# Nanobody edits against a nucleotidyltransferase domain-containing protein from Pseudomonadota

Target sequence: MRPSLAVKNNIDQLRAVLARHPVKNARLFGSASRGDDIDGSDLDILVEPTETTTLLDLARLKLELERLLGIGVDIATPRALPSDLAENLANDLKPL

Starting nanobody and first reference, numbered sequentially: QVQLVESGGGLVQAGGSLRLSCAASGSISRRDVLGWYRQAPGKQRELVATIFRPDIIKYADSVKGRFTISRDNAKNTVYLQMNSLKPEDTAVYYCRHTVVGFLDGTDYWGQGTQVTVSS

Predicted starting complex, target first:
């Protein structure tokens, strides 16, 4: 299934999963954001961690989203990206 | 610890082409950001191109349409194809590899390779 279709079909449950984890401001990026994704590609999601967010929290989020959507999910945070990429990426993000 | 080795630089006439390679000592993950930067004498280091995922590519305006970044994860290598070279492209070119974790990233830089474009 295309990642963009999986998101559309499950948007309410996806938002509920995000709300149960210590993250903010979840956004799509990559091919799913542009709508040129293909079947078998991963879903790319950018989230803002809170001050208390751990690696385990993000790993749980990834696994829970993968279970919900039946596709691969990659979680990224802005601080883990080069600053010049993070600034440019912010202009092209699609809010969840 | 990742080590990066650039190759492919040299002297070329204006209008010519060069292909830069940057070999990484370790595996390149899909999560990682790879890029090329350059520094001309007396100028600050500037972004030339980055590749994040196979489908998220950014170029500096000055090189759009002339330069192409690509990656070969099987060979742990990133490339920069430089066409229609101009004297203004003369610089030391540096490979950058950002290993992207969930909460932080770690930057590795190559030593650089000289590109000189004569008029």

All structures and outcomes here come from computation, with no affinity measured.

## Phe102Val and Leu103Phe

This CDR3 mutant comes out behind in the prediction. Val102 still touches target Leu55 and Leu58 but no longer reaches Ile75, while Phe103 adds target Thr53 to the leucine's contacts. The smaller residue at 102 may leave this hydrophobic patch underfilled.

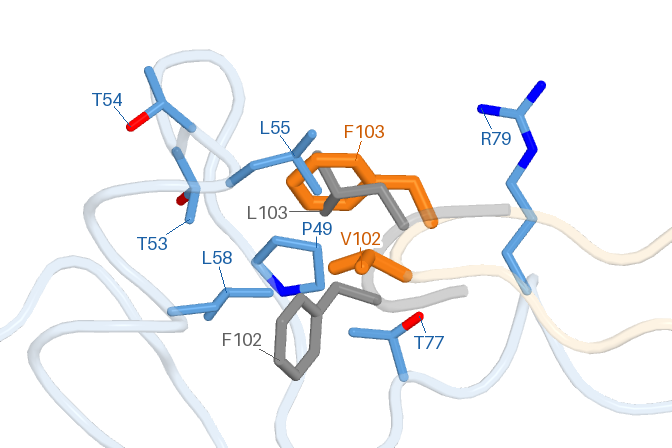
Phe102Val and Leu103Phe near target Thr53, Leu55 and Leu58, with old side chains gray, new ones orange and target residues blue. Throughout, dashed lines are the polar contacts of just the one model drawn; the description keeps to bonds found in a majority of the models.

## Val100Tyr and Phe102Ile

The predicted effect is strongly negative. The mutant cannot be placed reliably on the target, so its contacts are unknown. Val100 lies against target Ala80 and Leu81 in the reference, where tyrosine may be too bulky, though losing the ring at 102 could also matter.

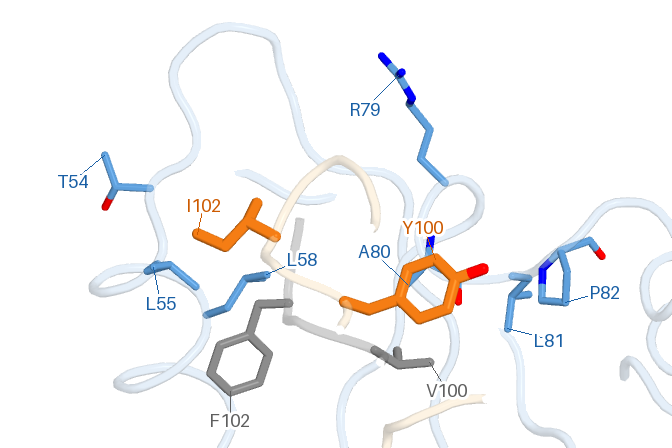
Val100Tyr and Phe102Ile near target Leu55, Leu58, Ala80 and Leu81.

## Phe52Tyr and Gly101Trp

These edits are predicted to diminish binding. Tyr52 keeps the phenylalanine's contacts with target Phe29, Leu81 and Leu85, and Trp101, like glycine, only grazes target Ala80. The contacts do not explain the loss.

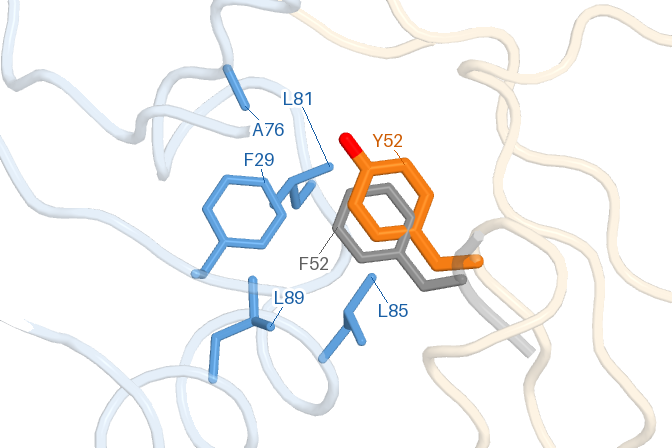
Phe52Tyr near target Phe29, Leu81 and Leu85.

## Asp55Tyr and Ile56Leu

This CDR2 pair falls behind in the prediction. Tyr55 rests against target Arg34 but gives up the aspartate's salt bridge to it and its hydrogen bonds. Leu56 trades target Phe29 and Gly30 for Leu89. Either change could be responsible.

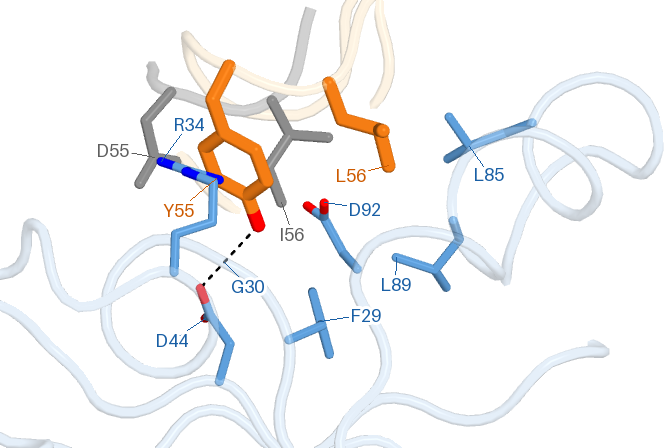
Asp55Tyr and Ile56Leu near target Phe29, Gly30, Arg34 and Leu89.

## Phe102Tyr and Asp104Glu

The mutant comes out ahead in the prediction and becomes the reference. Tyr102 retains target Leu55, Leu58, Ile75 and the backbone hydrogen bond to Thr77, and adds Ala59. Binder Phe52 also gains target Leu89. Residue 104 stays peripheral, so fuller packing at 102 is a plausible cause, although neither edit is tested alone.

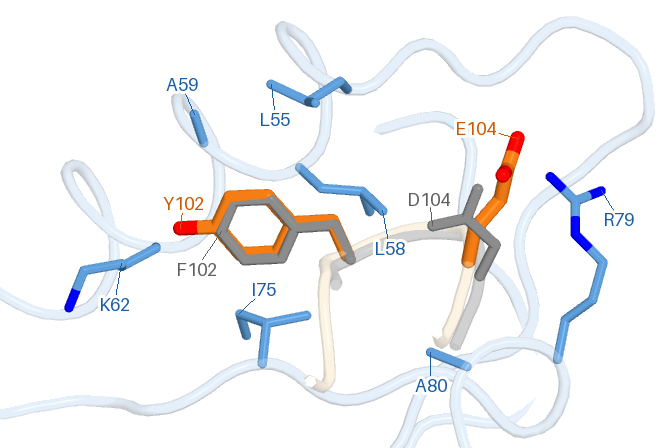
Phe102Tyr and Asp104Glu near target Leu55, Ala59, Ile75 and Arg79.

## Leu103Asp and Glu104Val

Here the predicted effect is negative. Asp103 forms a salt bridge with target Arg79 and a hydrogen bond to Thr77, but abandons the leucine's packing against Pro49, Thr54, Leu55 and Leu58. Val104 remains peripheral. The new polar contacts apparently do not repay the lost hydrophobic ones.

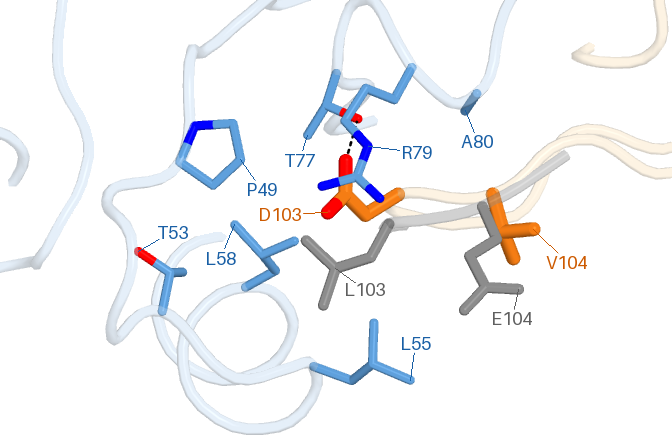
Leu103Asp and Glu104Val near target Pro49, Leu55, Thr77 and Arg79.

## Phe52Pro and Asp55Gly

This mutant comes out far behind in the prediction, with no dependable binding geometry. It removes a ring nestled among target Phe29, Leu81, Leu85 and Leu89, along with the salt bridge to Arg34. Proline and glycine may also reshape CDR2.

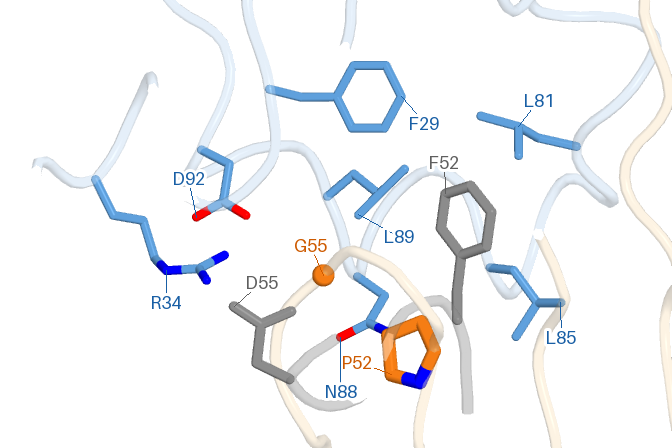
Phe52Pro and Asp55Gly near target Phe29, Arg34, Leu81 and Leu85.

## Ile56Leu and Leu103Ala

Together these edits are predicted to diminish binding sharply, and the modelled complex is too uncertain to read. Ile56 normally meets target Phe29 and Leu89, while Leu103 covers the patch around target Pro49 and Leu58. Alanine is probably too short for that role, but Leu56 may share the blame.

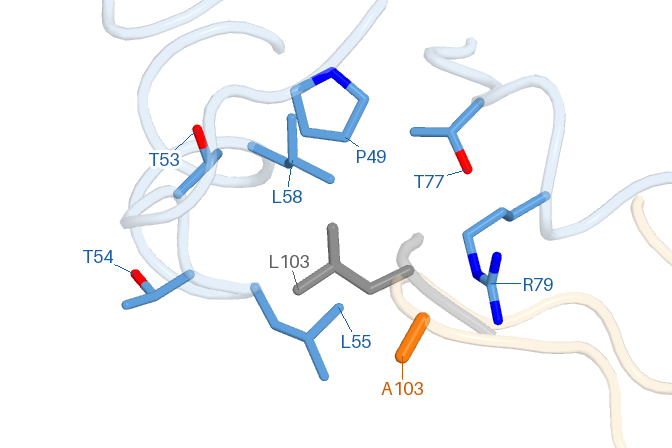
Leu103Ala near target Pro49, Thr54, Leu55 and Leu58.

## Arg31Ser and Arg96Ile

The prediction puts this mutant far behind, without a trustworthy placement. In the reference, Arg31 of CDR1 hydrogen-bonds to the backbone of target Ile75, and Arg96 of CDR3 lies against target Pro82. The shorter replacements may fail to reach these partners.

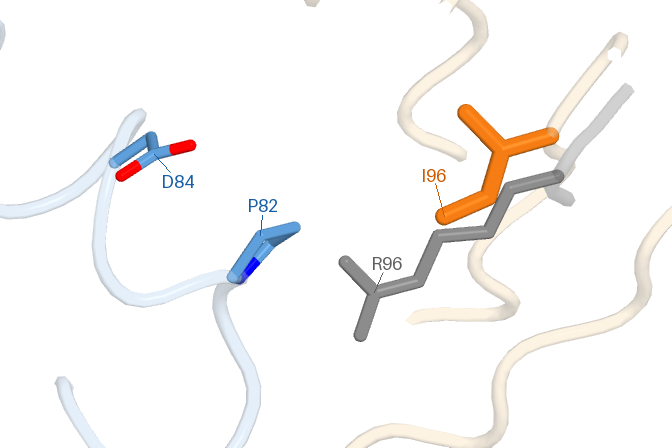
Arg96Ile near target Pro82 and Asp84.

## Asp55Tyr and Tyr102Gln

The predicted effect is negative and large. Gln102 keeps target Leu58 and the backbone bond to Thr77 but loses Leu55, Ala59 and Ile75, suggesting a poor match to this nonpolar surface. Tyr55 contacts target Gly30, Arg34 and Asp92 at the expense of the Arg34 salt bridge, which may add to the cost.

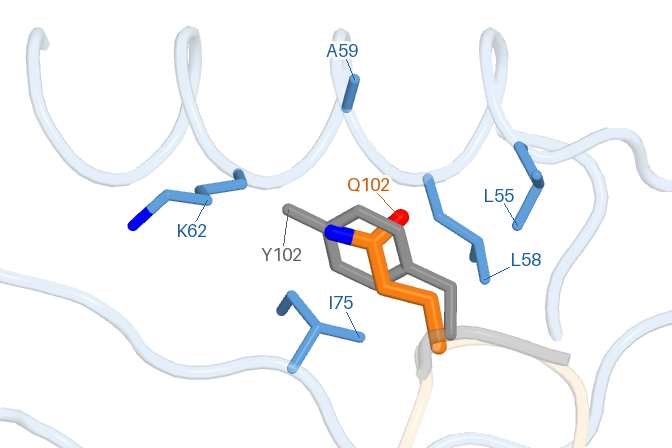
Tyr102Gln near target Leu55, Leu58, Ala59 and Ile75.

## Ile56Arg

This single edit is predicted to diminish binding. Arg56 keeps target Leu89 and gains a salt bridge with Asp92, but loses Phe29. Nonpolar contact with that ring seems worth more than the charge pair.

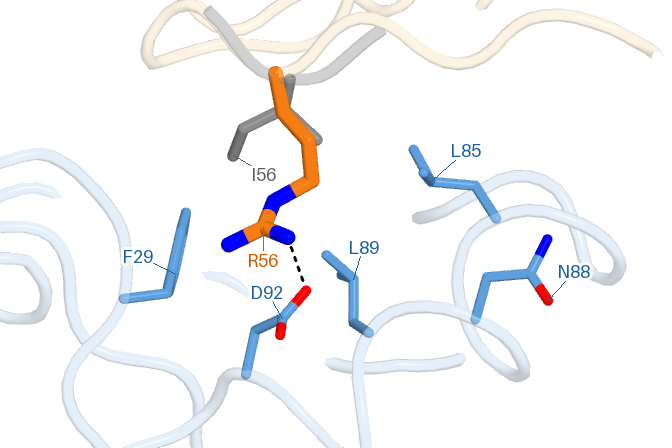
Ile56Arg near target Phe29, Leu89 and Asp92.

## Tyr102Gly

The glycine mutant comes out behind in the prediction. The backbone bond to target Thr77 survives, but all packing at 102 disappears, and binder Val100 loses target Ala80 and Leu81. The tyrosine side chain thus appears both to cover the patch and to steady the neighboring loop.

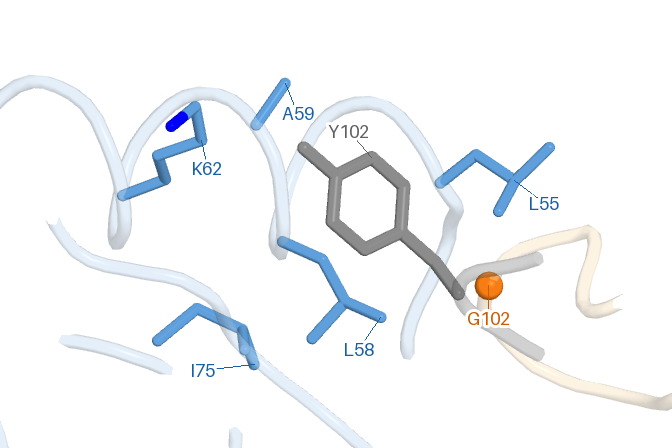
Tyr102Gly near target Leu55, Leu58, Ala59 and Ile75.

## Ile57Leu and Arg96Asp

For this pair the predicted effect is negative. Residue 57 only brushes target Asn88 in either form. Asp96 loses the arginine's contact with target Pro82 and finds no stable partner. Its negative charge may also be unwelcome near target Asp84, which pairs with Arg96 in the starting design.

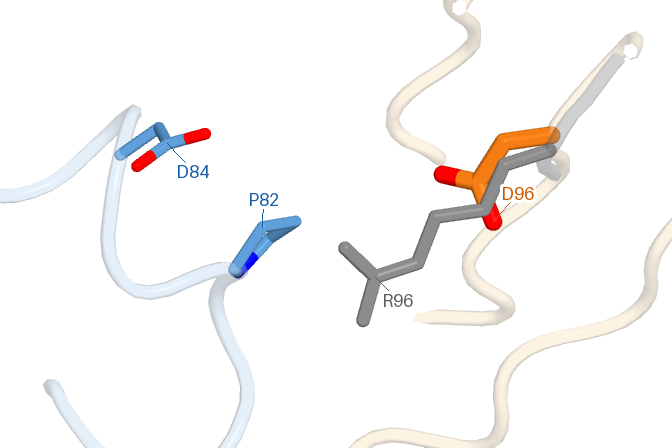
Arg96Asp near target Pro82 and Asp84.

## Asp55Asn and Lys58Ser

These edits are predicted to boost binding, and both enter the reference. Asp55 pairs with target Arg34 but sits close to the like-charged Asp36. Neutral Asn55 hydrogen-bonds to Asp36 and, through its backbone, to Arg34. Ser58 gives up the lysine's salt bridge with target Glu87 and most of its contact with Asn88. Relieved repulsion at 55 could explain the gain, though the edits are not separated.

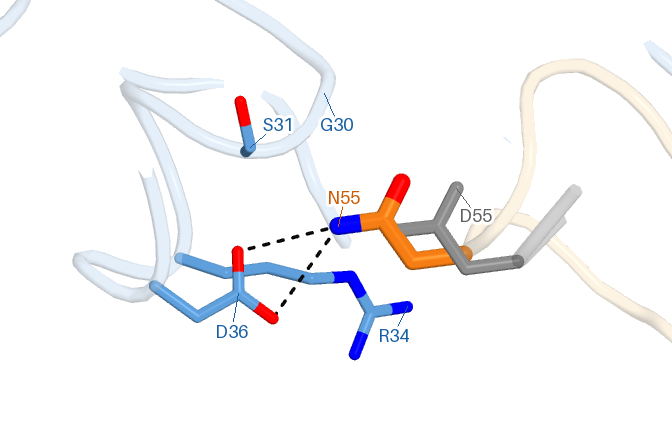
Asp55Asn near target Arg34 and Asp36.

## Arg30Lys and Tyr102Met

The mutant lands behind in the prediction. Lys30 forms a salt bridge with target Asp42 in place of the arginine's bridges to Asp44 and Asp74. Met102 keeps target Leu55 and Leu58 and reaches Ala59 and Lys62, but loses Ile75. Both the arginine's broad charged tip and the tyrosine's ring may be missed.

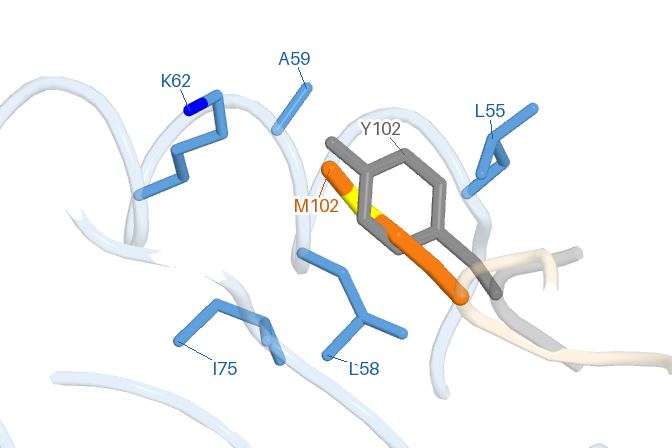
Tyr102Met near target Leu55, Leu58, Lys62 and Ile75.

## Thr50Ile

The predicted effect of this CDR2 edit is positive, and it is carried forward. Threonine hardly reaches target Leu85, whereas isoleucine packs against both Leu85 and Pro82. Binder framework residues Tyr37 and Leu47 also settle against target Asp84. The larger nonpolar side chain probably fills spare space, outweighing contacts lost elsewhere with target Gly30 and Ala80.

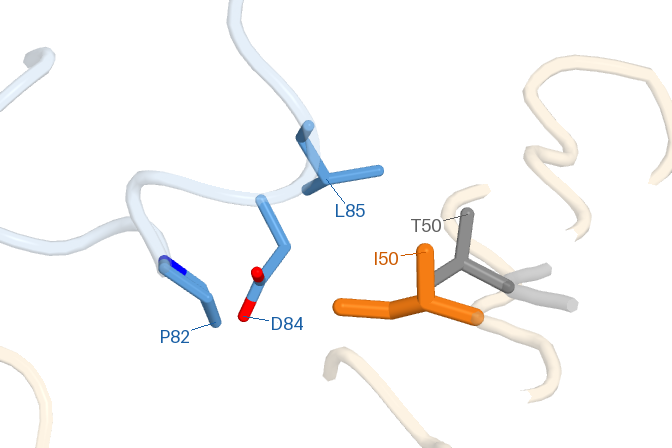
Thr50Ile near target Pro82, Asp84 and Leu85.

## Ile56Arg with Ile50, Asn55 and Ser58

On this reference, the edit comes out far behind in the prediction. Arg56 again exchanges target Phe29 for a salt bridge with Asp92, and now sits near the positive target Arg34. Binder Ile50 loses target Pro82, and binder Leu47 loses target Asp84. Repulsion and loosened packing may account for the steeper fall.

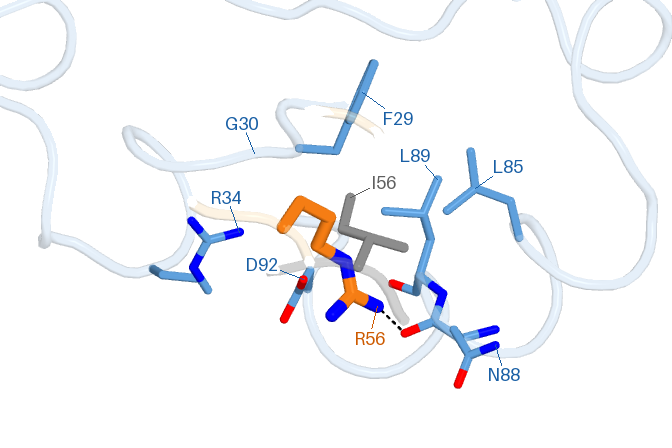
Ile56Arg near target Phe29, Arg34, Leu89 and Asp92.

## The resulting design

The best design carries Thr50Ile, Asp55Asn, Lys58Ser, Phe102Tyr and Asp104Glu. It comes out far ahead of the start in the prediction, with a confidently modelled interface.

Final sequence: QVQLVESGGGLVQAGGSLRLSCAASGSISRRDVLGWYRQAPGKQRELVAIIFRPNIISYADSVKGRFTISRDNAKNTVYLQMNSLKPEDTAVYYCRHTVVGYLEGTDYWGQGTQVTVSS

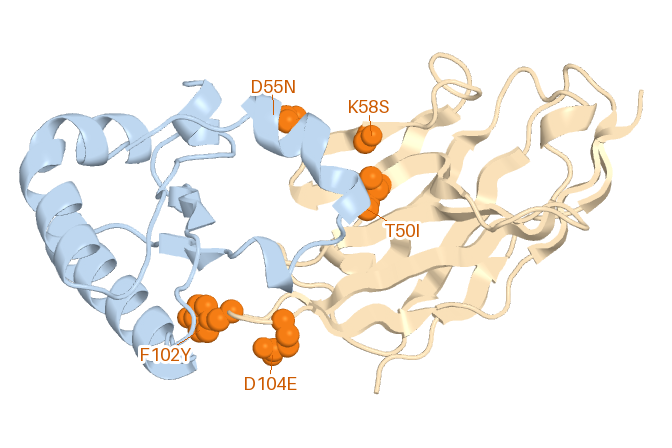
The final complex, with the target pale blue, the binder pale orange and side chains that differ from the start as orange spheres.

## What this target wants

The predictions favor hydrophobic coverage of two regions. Target Pro49, Leu55, Leu58, Ala59 and Ile75 suit an aromatic residue at binder position 102, preferably tyrosine, beside Leu103. Target Phe29, Leu81, Pro82, Leu85 and Leu89 suit the binder's Ile50, Phe52, Ile56 and Val100. Single edits support the choices at 50, 56 and 102, while the other preferences rest on paired edits or contacts.

Around these regions, the predictions favor keeping binder Arg30, Arg31 and Arg53 toward target Asp44 and Asp74, and binder Arg96 toward target Asp84. A small neutral amide appears to suit binder position 55, near target Arg34 and Asp36.

They disfavor giving up the ring at binder position 102, shortening Leu103 or removing the interface arginines. Trading hydrophobic packing for a new salt bridge, as with binder Arg56 or Asp103, comes out behind in the prediction each time.